Mutational analysis of a minibinder against a Streptomyces ANTAR domain

The site on this ANTAR domain-containing protein from Streptomyces poses a problem of mixed chemistry. It is a largely helical surface where aliphatic side chains and prolines lie among polar and charged groups, so a binder must cover greasy patches without stranding hydrogen-bonding partners. The starting point is a 65-residue minibinder. All structures and mutational effects described here are computational predictions, not measurements.

Target sequence: MIERGEDEGRIADLESEVAHLRQALKSRALIDHAIGVVITIGGLPPEDGLEVLKYISQHTNIKLRVVADDLVRWPSTRHLTRSVRLALPHAIEHARRMRRHRARMAEGGDLRNAPQ

Starting binder: MSPRERVKRLLREFPDEIPPEYRRNMERQLERYPDISEHVFEGAERVLRPYIEISREEQERLRRS

Backbone model:
């Protein structure tokens, strides 16, 4: 019956969509776990945690998800990939500098007339 | 128990085992960011738990002495 073939196709499409949504949720959870690790250690607001991860990823050429996975495993394994370990202190300091800059812009009423 | 509540419990029950800086960091997050993802607190717990486990091992060793 034509309807049965259409139902099977629709079920497969829905199953594919569910799988994609589950993967996206898993990836977001991993990123959030890694944010928790770095903000605990670095004393950072949650929004700065993502900046740390992005900085490491960009400066090591390691995909963001792989950086996150390495950081999430680090407290129990006591191991970080060498390039991630070396980049981490710089990433935390970078995030702190960016937060201080944003705070100055907000306090100063931004642009207070262009600098001279 | 939610990850957020587990972190609160660890901070309360193990005040001397958790590094003071990490405790202050987490107390700030709990106070200032009520809406952050529970997965963030799962990450925080991963940082804190080894300190608690080390303390338990130390206490067990002393009992055997």
């Amino acid at each position: 019956m034509i309807e049965r073939g259409e139902d099977e196709g629709r079920i497969a499409d829905l199953e594919s969509e569910v799988a994609h949504l589950r993967q996206a949720l898993k990836s977001r959870a991993l990123i959030d776990h890694a944010i928790g690790v770095v903000i605990t250690i670095g004393g950072l607001p949650p929004e700065d945690g993502l900046e740390v991860l992005k900085y490491i990823s960009q400066h090591t050429n390691i995909k963001l998800r792989v950086v996150a996975d390495d950081l999430v495993r680090w407290p129990s394994t006591r191991h970080l990939t060498r390039s991630v370990r070396l980049a981490l202190p710089h990433a935390i300091e970078h995030a702190r500098r960016m937060r201080r800059h944003r705070a100055r812009m907000a306090e100063g009423g931004d642009l207070r007339n262009a600098p001279q | 128990m939610s990850p957020r509540e587990r972190v609160k419990r660890l901070l309360r029950e193990f005040p001397d085992e958790i590094p003071p800086e990490y405790r202050r960091n987490m107390e700030r997050q709990l106070e200032r960011y009520p809406d952050i993802s529970e997965h963030v607190f799962e990450g925080a717990e991963r940082v804190l738990r080894p300190y608690i486990e080390i303390s338990r091992e130390e206490q067990e060793r002393l009992r055997r002495s």

Each round mutates the best design so far, the parent sequence, which is replaced only when a variant improves on it.

Round 1 introduces Y33I in a binder loop, where Tyr33 rests on target Pro45 and Pro46. The variant's affinity is estimated to be lower than the parent's. Ile33 finds no stable contact, and binder Gln29 loses its hold on target Ile39 and Leu44, although binder Arg32 gains a salt bridge to target Glu47. A short, branched side chain probably cannot replace an aromatic face against the prolines.

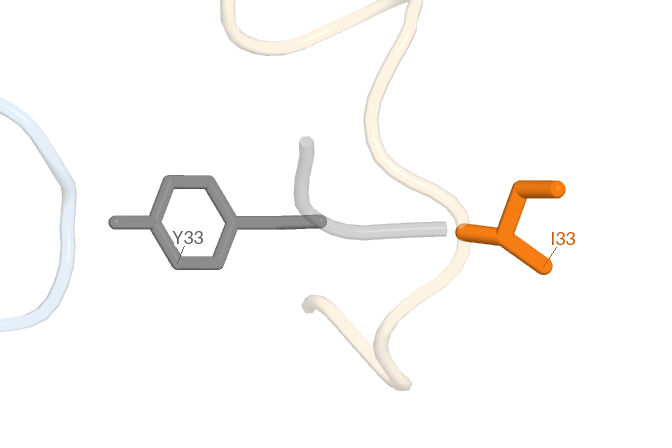
Y33I, with the old binder overlaid on the new pose, the old side chain gray and the new one orange; target residues, blue in these close-ups, are too distant to be drawn. Dashes in these pictures mark polar contacts in a single prediction; the text goes by what most predictions agree on, which may be fewer bonds.

Round 2 combines N25I/Y33M/R46L. In the binder, Asn25 of helix 2 hydrogen-bonds to the target's Thr40 backbone, Tyr33 covers the prolines, and Arg46 of helix 3 touches target Val72. With these mutations, the complex is predicted to form far less readily. Ile25 lies against target Thr40 and Gly43 but has no side-chain donor, Met33 retains only target Pro46, and Leu46 grazes target Val72 and Pro75. The loss cannot be assigned to one mutation.

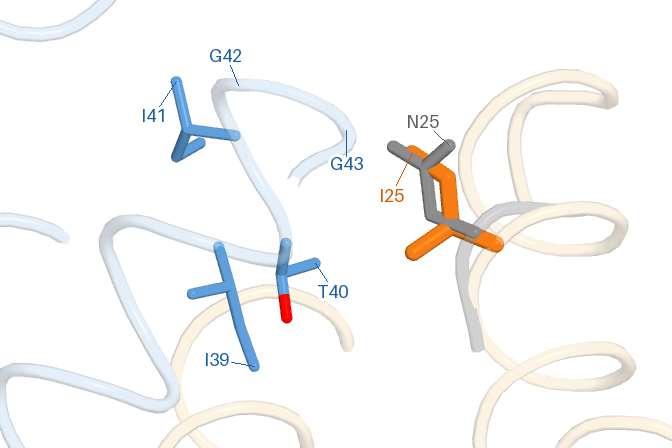
N25I beside target Ile39, Thr40, Ile41, Gly42 and Gly43.

Round 3 makes G43Q in helix 3, where binder Gly43 lightly contacts target His33, Gly36 and Val37. Predicted affinity shows a large decline, and the variant cannot be placed reliably on the target. The helices probably approach too closely here to admit a glutamine.

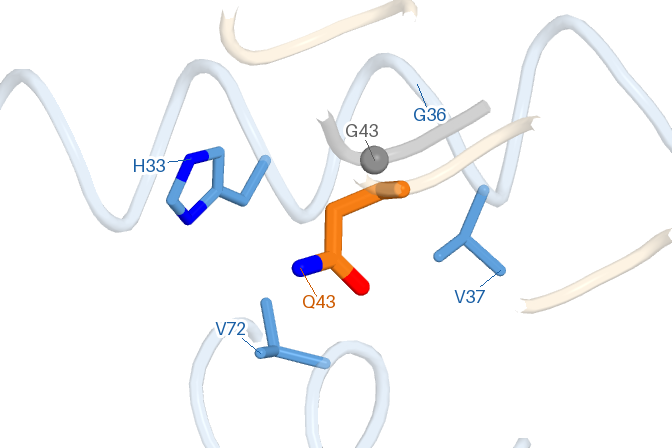
G43Q with target His33, Gly36, Val37 and Val72.

Round 4 tests I36F at a binder loop residue that leans on target Pro46. The variant's affinity is estimated to be far below the parent's. Phe36 still meets Pro46, while binder Gln29 loses contact with target Ile39. These small changes do not explain so large a drop, though the ring may strain the loop.

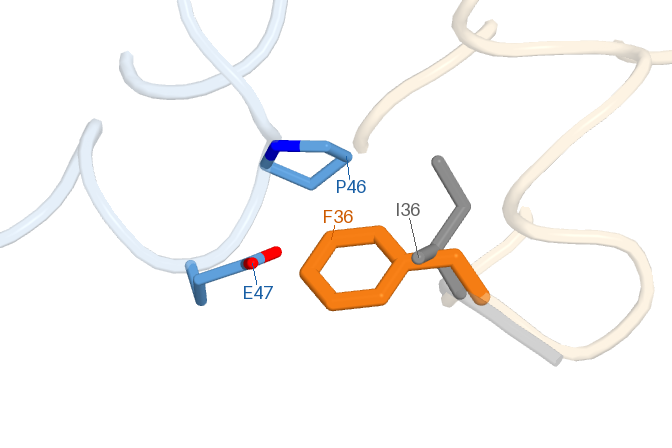
I36F near target Pro46 and Glu47.

Round 5 combines E21Q/R28L/V40P. Binder Glu21 and Arg28, in helix 2, only brush target Ile41 and Gly43, respectively, while Val40 in helix 3 sits against target Asp32 and Gly36. The mutated binder is expected to form its complex much less readily, and no dependable binding geometry emerges. Proline may distort helix 3, but its effect is not isolated.

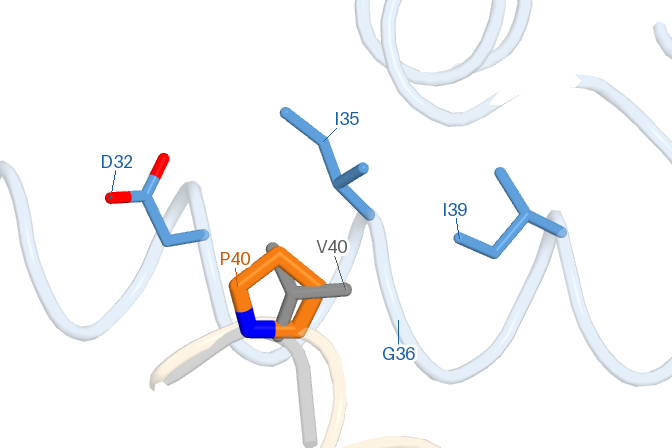
V40P with target Asp32, Ile35, Gly36 and Ile39.

Round 6 makes E42L, replacing a helix 3 glutamate that hydrogen-bonds to target His33. Predicted affinity shows no real departure from the parent, which is retained. Leu42 still lies against His33, while binder His39 loses its interactions with that residue. Nonpolar contact may compensate, or these exposed hydrogen bonds may contribute little.

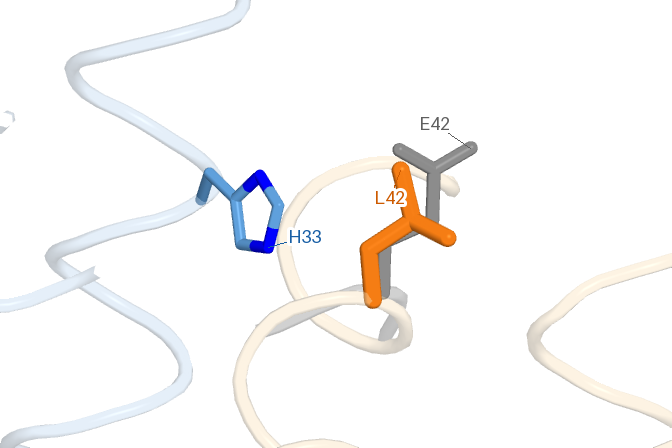
E42L next to target His33.

Round 7 introduces A44S in helix 3, where binder Ala44 makes only glancing contact with target Gly36, Val37 and Thr40. The variant's affinity is estimated to be higher, and it becomes the parent sequence. Ser44 hydrogen-bonds to Thr40, while binder Gln29 loses its bond to the target's Leu44 backbone and binder Val40 leaves target Gly36. Pairing hydroxyls at little cost in volume may help, although the accompanying shifts leave the cause uncertain.

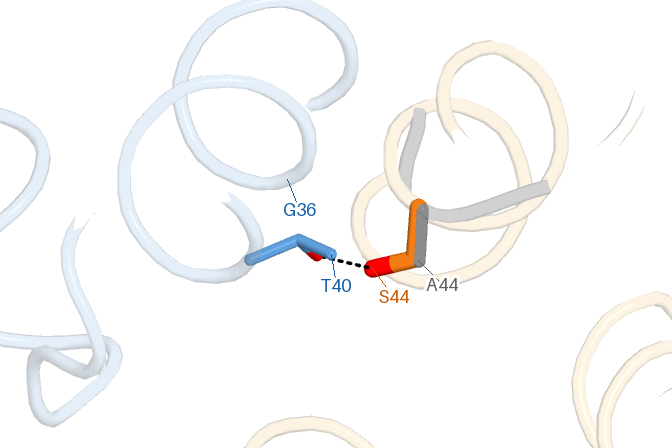
A44S with target Gly36 and Thr40.

Round 8 tests R46Q at the binder arginine that touches target Val72. The complex is predicted to form about as readily as before, so Arg46 stays. Gln46 hydrogen-bonds to target His33 and the Val72 backbone and meets Pro75, but binder Glu42 loses its bond to His33. The exchange appears to be roughly even.

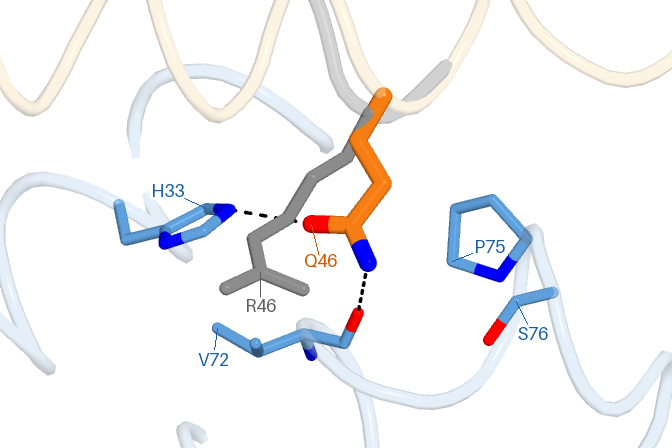
R46Q among target His33, Val72, Pro75 and Ser76.

Round 9 makes M26I in helix 2, where binder Met26 rests on target Thr40. Predicted affinity improves, and the mutation is carried forward. Ile26 keeps the same partner, and binder Val40 regains target Gly36. The contacts explain little, but a less flexible side chain may sit more firmly against the threonine.

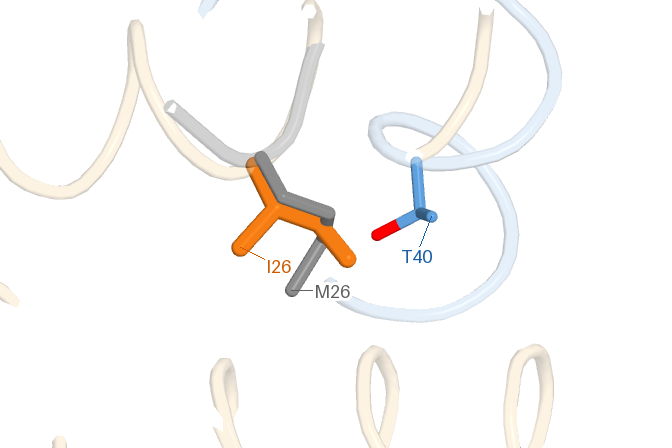
M26I beside target Thr40.

Round 10 tests the reversion S44A, removing the binder hydroxyl that bonds to target Thr40. The variant's affinity is estimated to be close to the parent's, and Ser44 is kept. Ala44 again only skims target Gly36, Val37 and Thr40. With binder Ile26 present, the hydrogen bond appears dispensable, which qualifies the result of round 7.

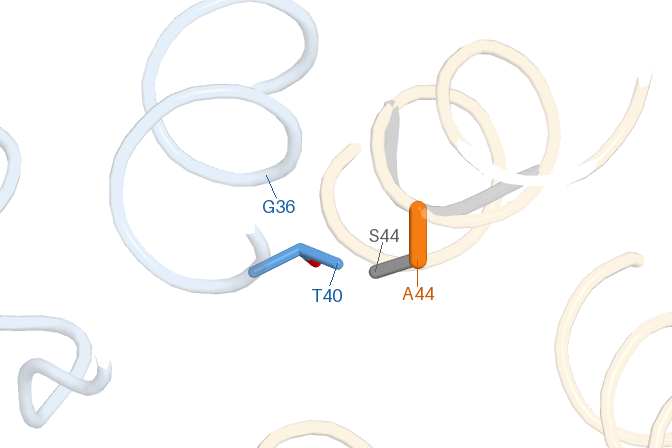
S44A with target Gly36 and Thr40.

Round 11 introduces Y33L at the binder tyrosine covering target Pro45 and Pro46. The complex is expected to form less readily. Leu33 holds no lasting contact, and a new hydrogen bond from binder Gln29 to target Thr40 does not make up the difference. As with isoleucine, hydrophobicity alone seems insufficient without the ring's reach and flat face.

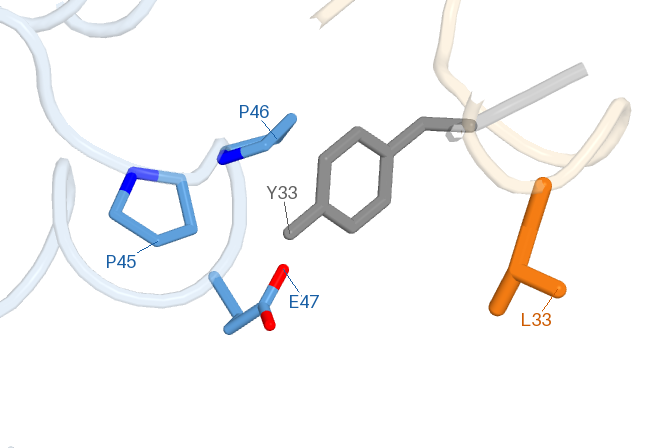
Y33L near target Pro45, Pro46 and Glu47.

Round 12 combines Y22H/Y33N/R46E. Binder Tyr22 in helix 2 lies on target Thr40 and Ile41, Tyr33 covers the prolines, and Arg46 now contacts target His33 and Val72, hydrogen-bonding to the former. Predicted affinity declines from the parent. His22 preserves its contacts, Asn33 disengages, and Glu46 touches only target Pro75. Losing Tyr33 is a plausible cause given the single mutants, but the other changes may contribute.

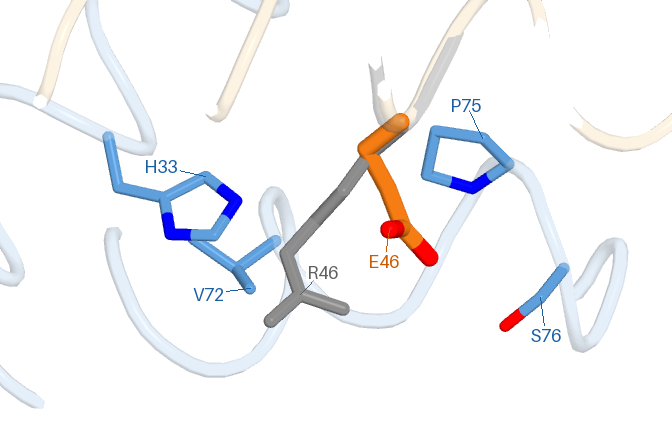
R46E among target His33, Val72, Pro75 and Ser76.

Round 13 makes S37P in the binder loop, where Ser37 hydrogen-bonds to target Asp32. The variant's affinity is estimated to be near that of the parent, which stands. Pro37 hardly reaches Asp32, while binder Gln29 bonds to the target's Ile39 backbone and binder Val40 picks up target Ile35. A compact residue seems acceptable here even without the hydroxyl.

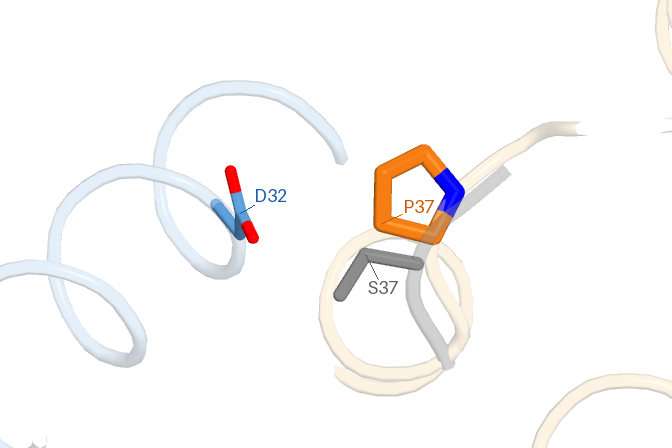
S37P beside target Asp32.

Round 14 combines Q29N/P50W/Y51L. Binder Gln29 in helix 2 touches target Ile39; in helix 3, Pro50 meets target Pro75 and Tyr51 has no persistent partner. The complex is predicted to form more readily, and all three mutations enter the parent sequence. Asn29 bonds to the target's Leu44 backbone and contacts Pro46, Trp50 spreads over target Trp74, Pro75 and Arg78, and Leu51 remains unengaged. Binder Asn25 switches from target Thr40 to the Leu44 backbone, and Tyr33 adds a hydrogen bond to target Glu47. Both the backbone pairing and the broad indole surface could help, but neither is tested alone.

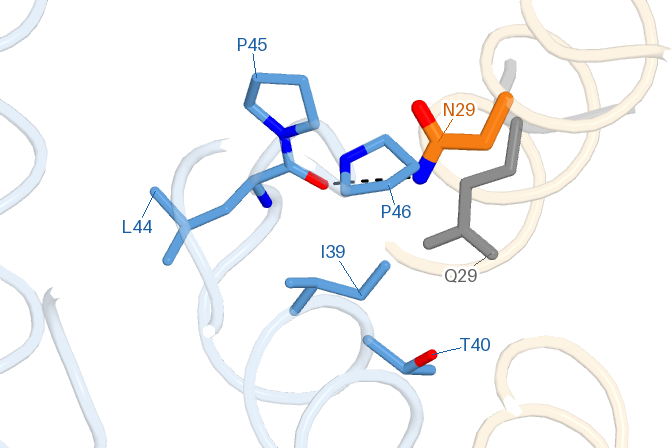
Q29N with target Ile39, Thr40, Leu44, Pro45 and Pro46.

Round 15 tests E57V in helix 3, where binder Glu57 forms a salt bridge with target Arg78. Predicted affinity is essentially unchanged, and Glu57 remains. Val57 makes no consistent contact, suggesting that this peripheral ion pair is worth little in competition with water.

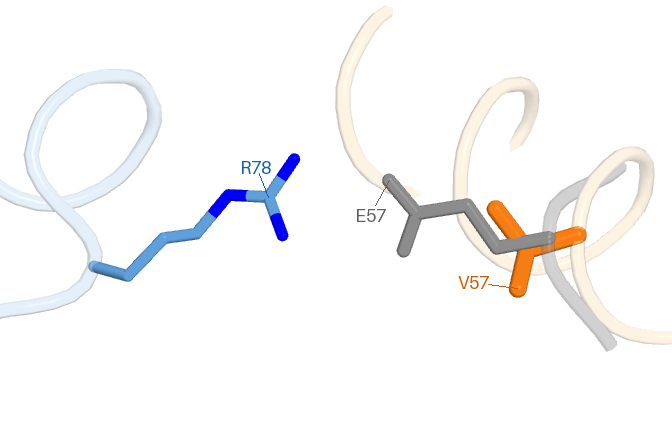
E57V near target Arg78.

Round 16 combines Y22P/I54Q/E57F. Binder Tyr22 covers target Thr40 and Ile41, Ile54 in helix 3 brushes target Arg78, and Glu57 pairs with that arginine. The variant's affinity is estimated to be similar to the parent's, and it is not adopted. Pro22 and Gln54 only graze Thr40 and Arg78, respectively, and Phe57 has no stable partner. The lost contacts appear nonessential, although opposing effects could cancel.

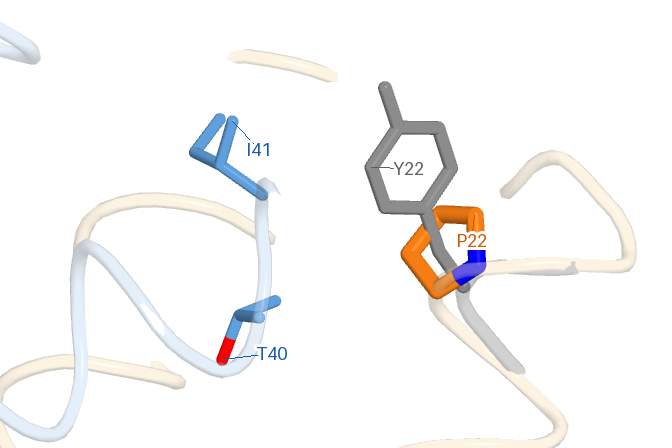
Y22P with target Thr40 and Ile41.

Round 17 introduces S37F at the binder serine bonded to target Asp32. The complex is expected to form less readily, and Phe37 settles on no target residue. Because proline also forgoes the hydrogen bond and is tolerated, the likelier problem is a bulky nonpolar ring beside a carboxylate.

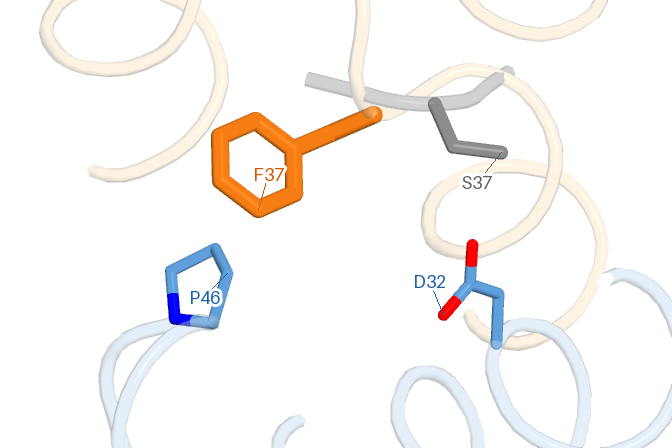
S37F near target Asp32 and Pro46.

Round 18 makes S44R, replacing the binder serine that bonds to target Thr40. Predicted affinity stays level, and the parent is kept. Arg44 preserves the bond and adds contact with target Gly36 and Ile39, but binder Tyr22, Ile26 and Val40 lose target Ile41, Thr40 and Ile35, respectively. The longer side chain seems to gain packing at its neighbors' expense.

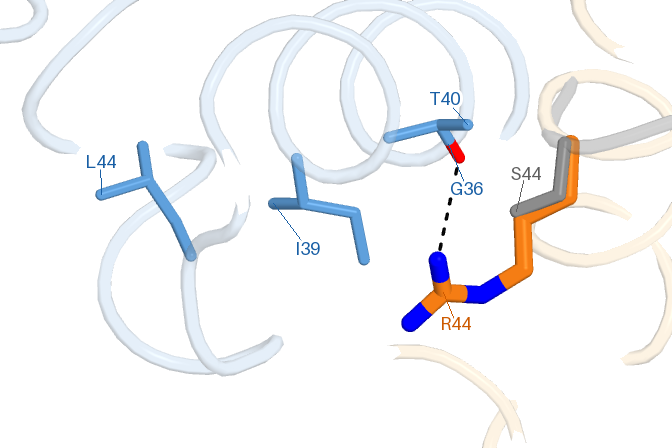
S44R among target Gly36, Ile39, Thr40 and Leu44.

Round 19 tests S44H at the same binder serine, again paired with target Thr40. The variant's affinity is estimated to be close to the parent's, so Ser44 remains. His44 bonds to Thr40 and lies against it and Ile39, while binder Tyr22 and Val47 lose target Ile41 and binder Ile26 loses Thr40. Added bulk again appears merely to redistribute contacts.

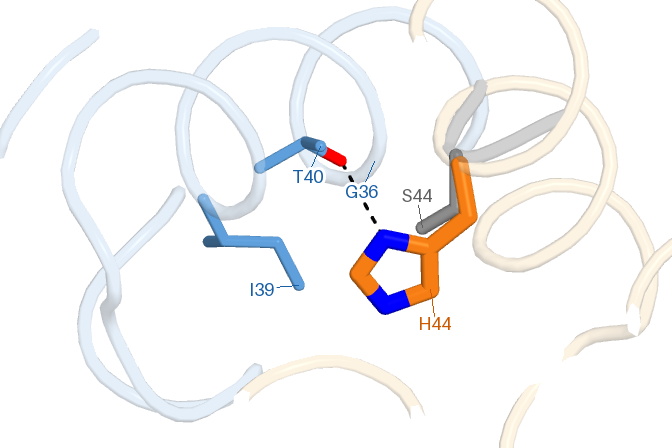
S44H with target Gly36, Ile39 and Thr40.

The best design is the round 14 variant, carrying M26I/Q29N/A44S/P50W/Y51L. Its interface is modelled with confidence, and its predicted binding is far better than that of the starting binder.

Final binder: MSPRERVKRLLREFPDEIPPEYRRNIERNLERYPDISEHVFEGSERVLRWLIEISREEQERLRRS

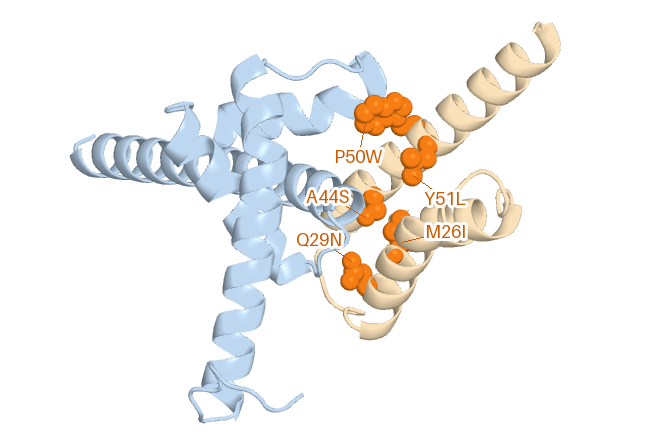
The final complex, with the target pale blue, the binder pale orange and side chains that differ from the start shown as orange spheres.

The predictions favor a binder that covers the target's Pro45 and Pro46 with tyrosine at position 33, supported by isoleucine at 36, and keeps glycine at 43 where the helices meet. Around target Thr40 they favor isoleucine over methionine at binder position 26, alongside Val47, which is never varied. Binder Ser44 suits this patch, although alanine, arginine and histidine fare similarly in later parents. The best design also presents Asn25 and Asn29 to the target's Leu44 backbone and Trp50 to target Trp74, Pro75 and Arg78, with individual contributions unresolved.

The predictions disfavor aliphatic replacements at binder position 33, phenylalanine at 36 or 37, and glutamine at 43; proline at 40 is suspect but untested alone. Binder positions 42 and 57 tolerate nonpolar residues, and 46 accepts glutamine. Overall, the modelled interface appears to depend more on side-chain shape and close fit than on additional peripheral hydrogen bonds or salt bridges.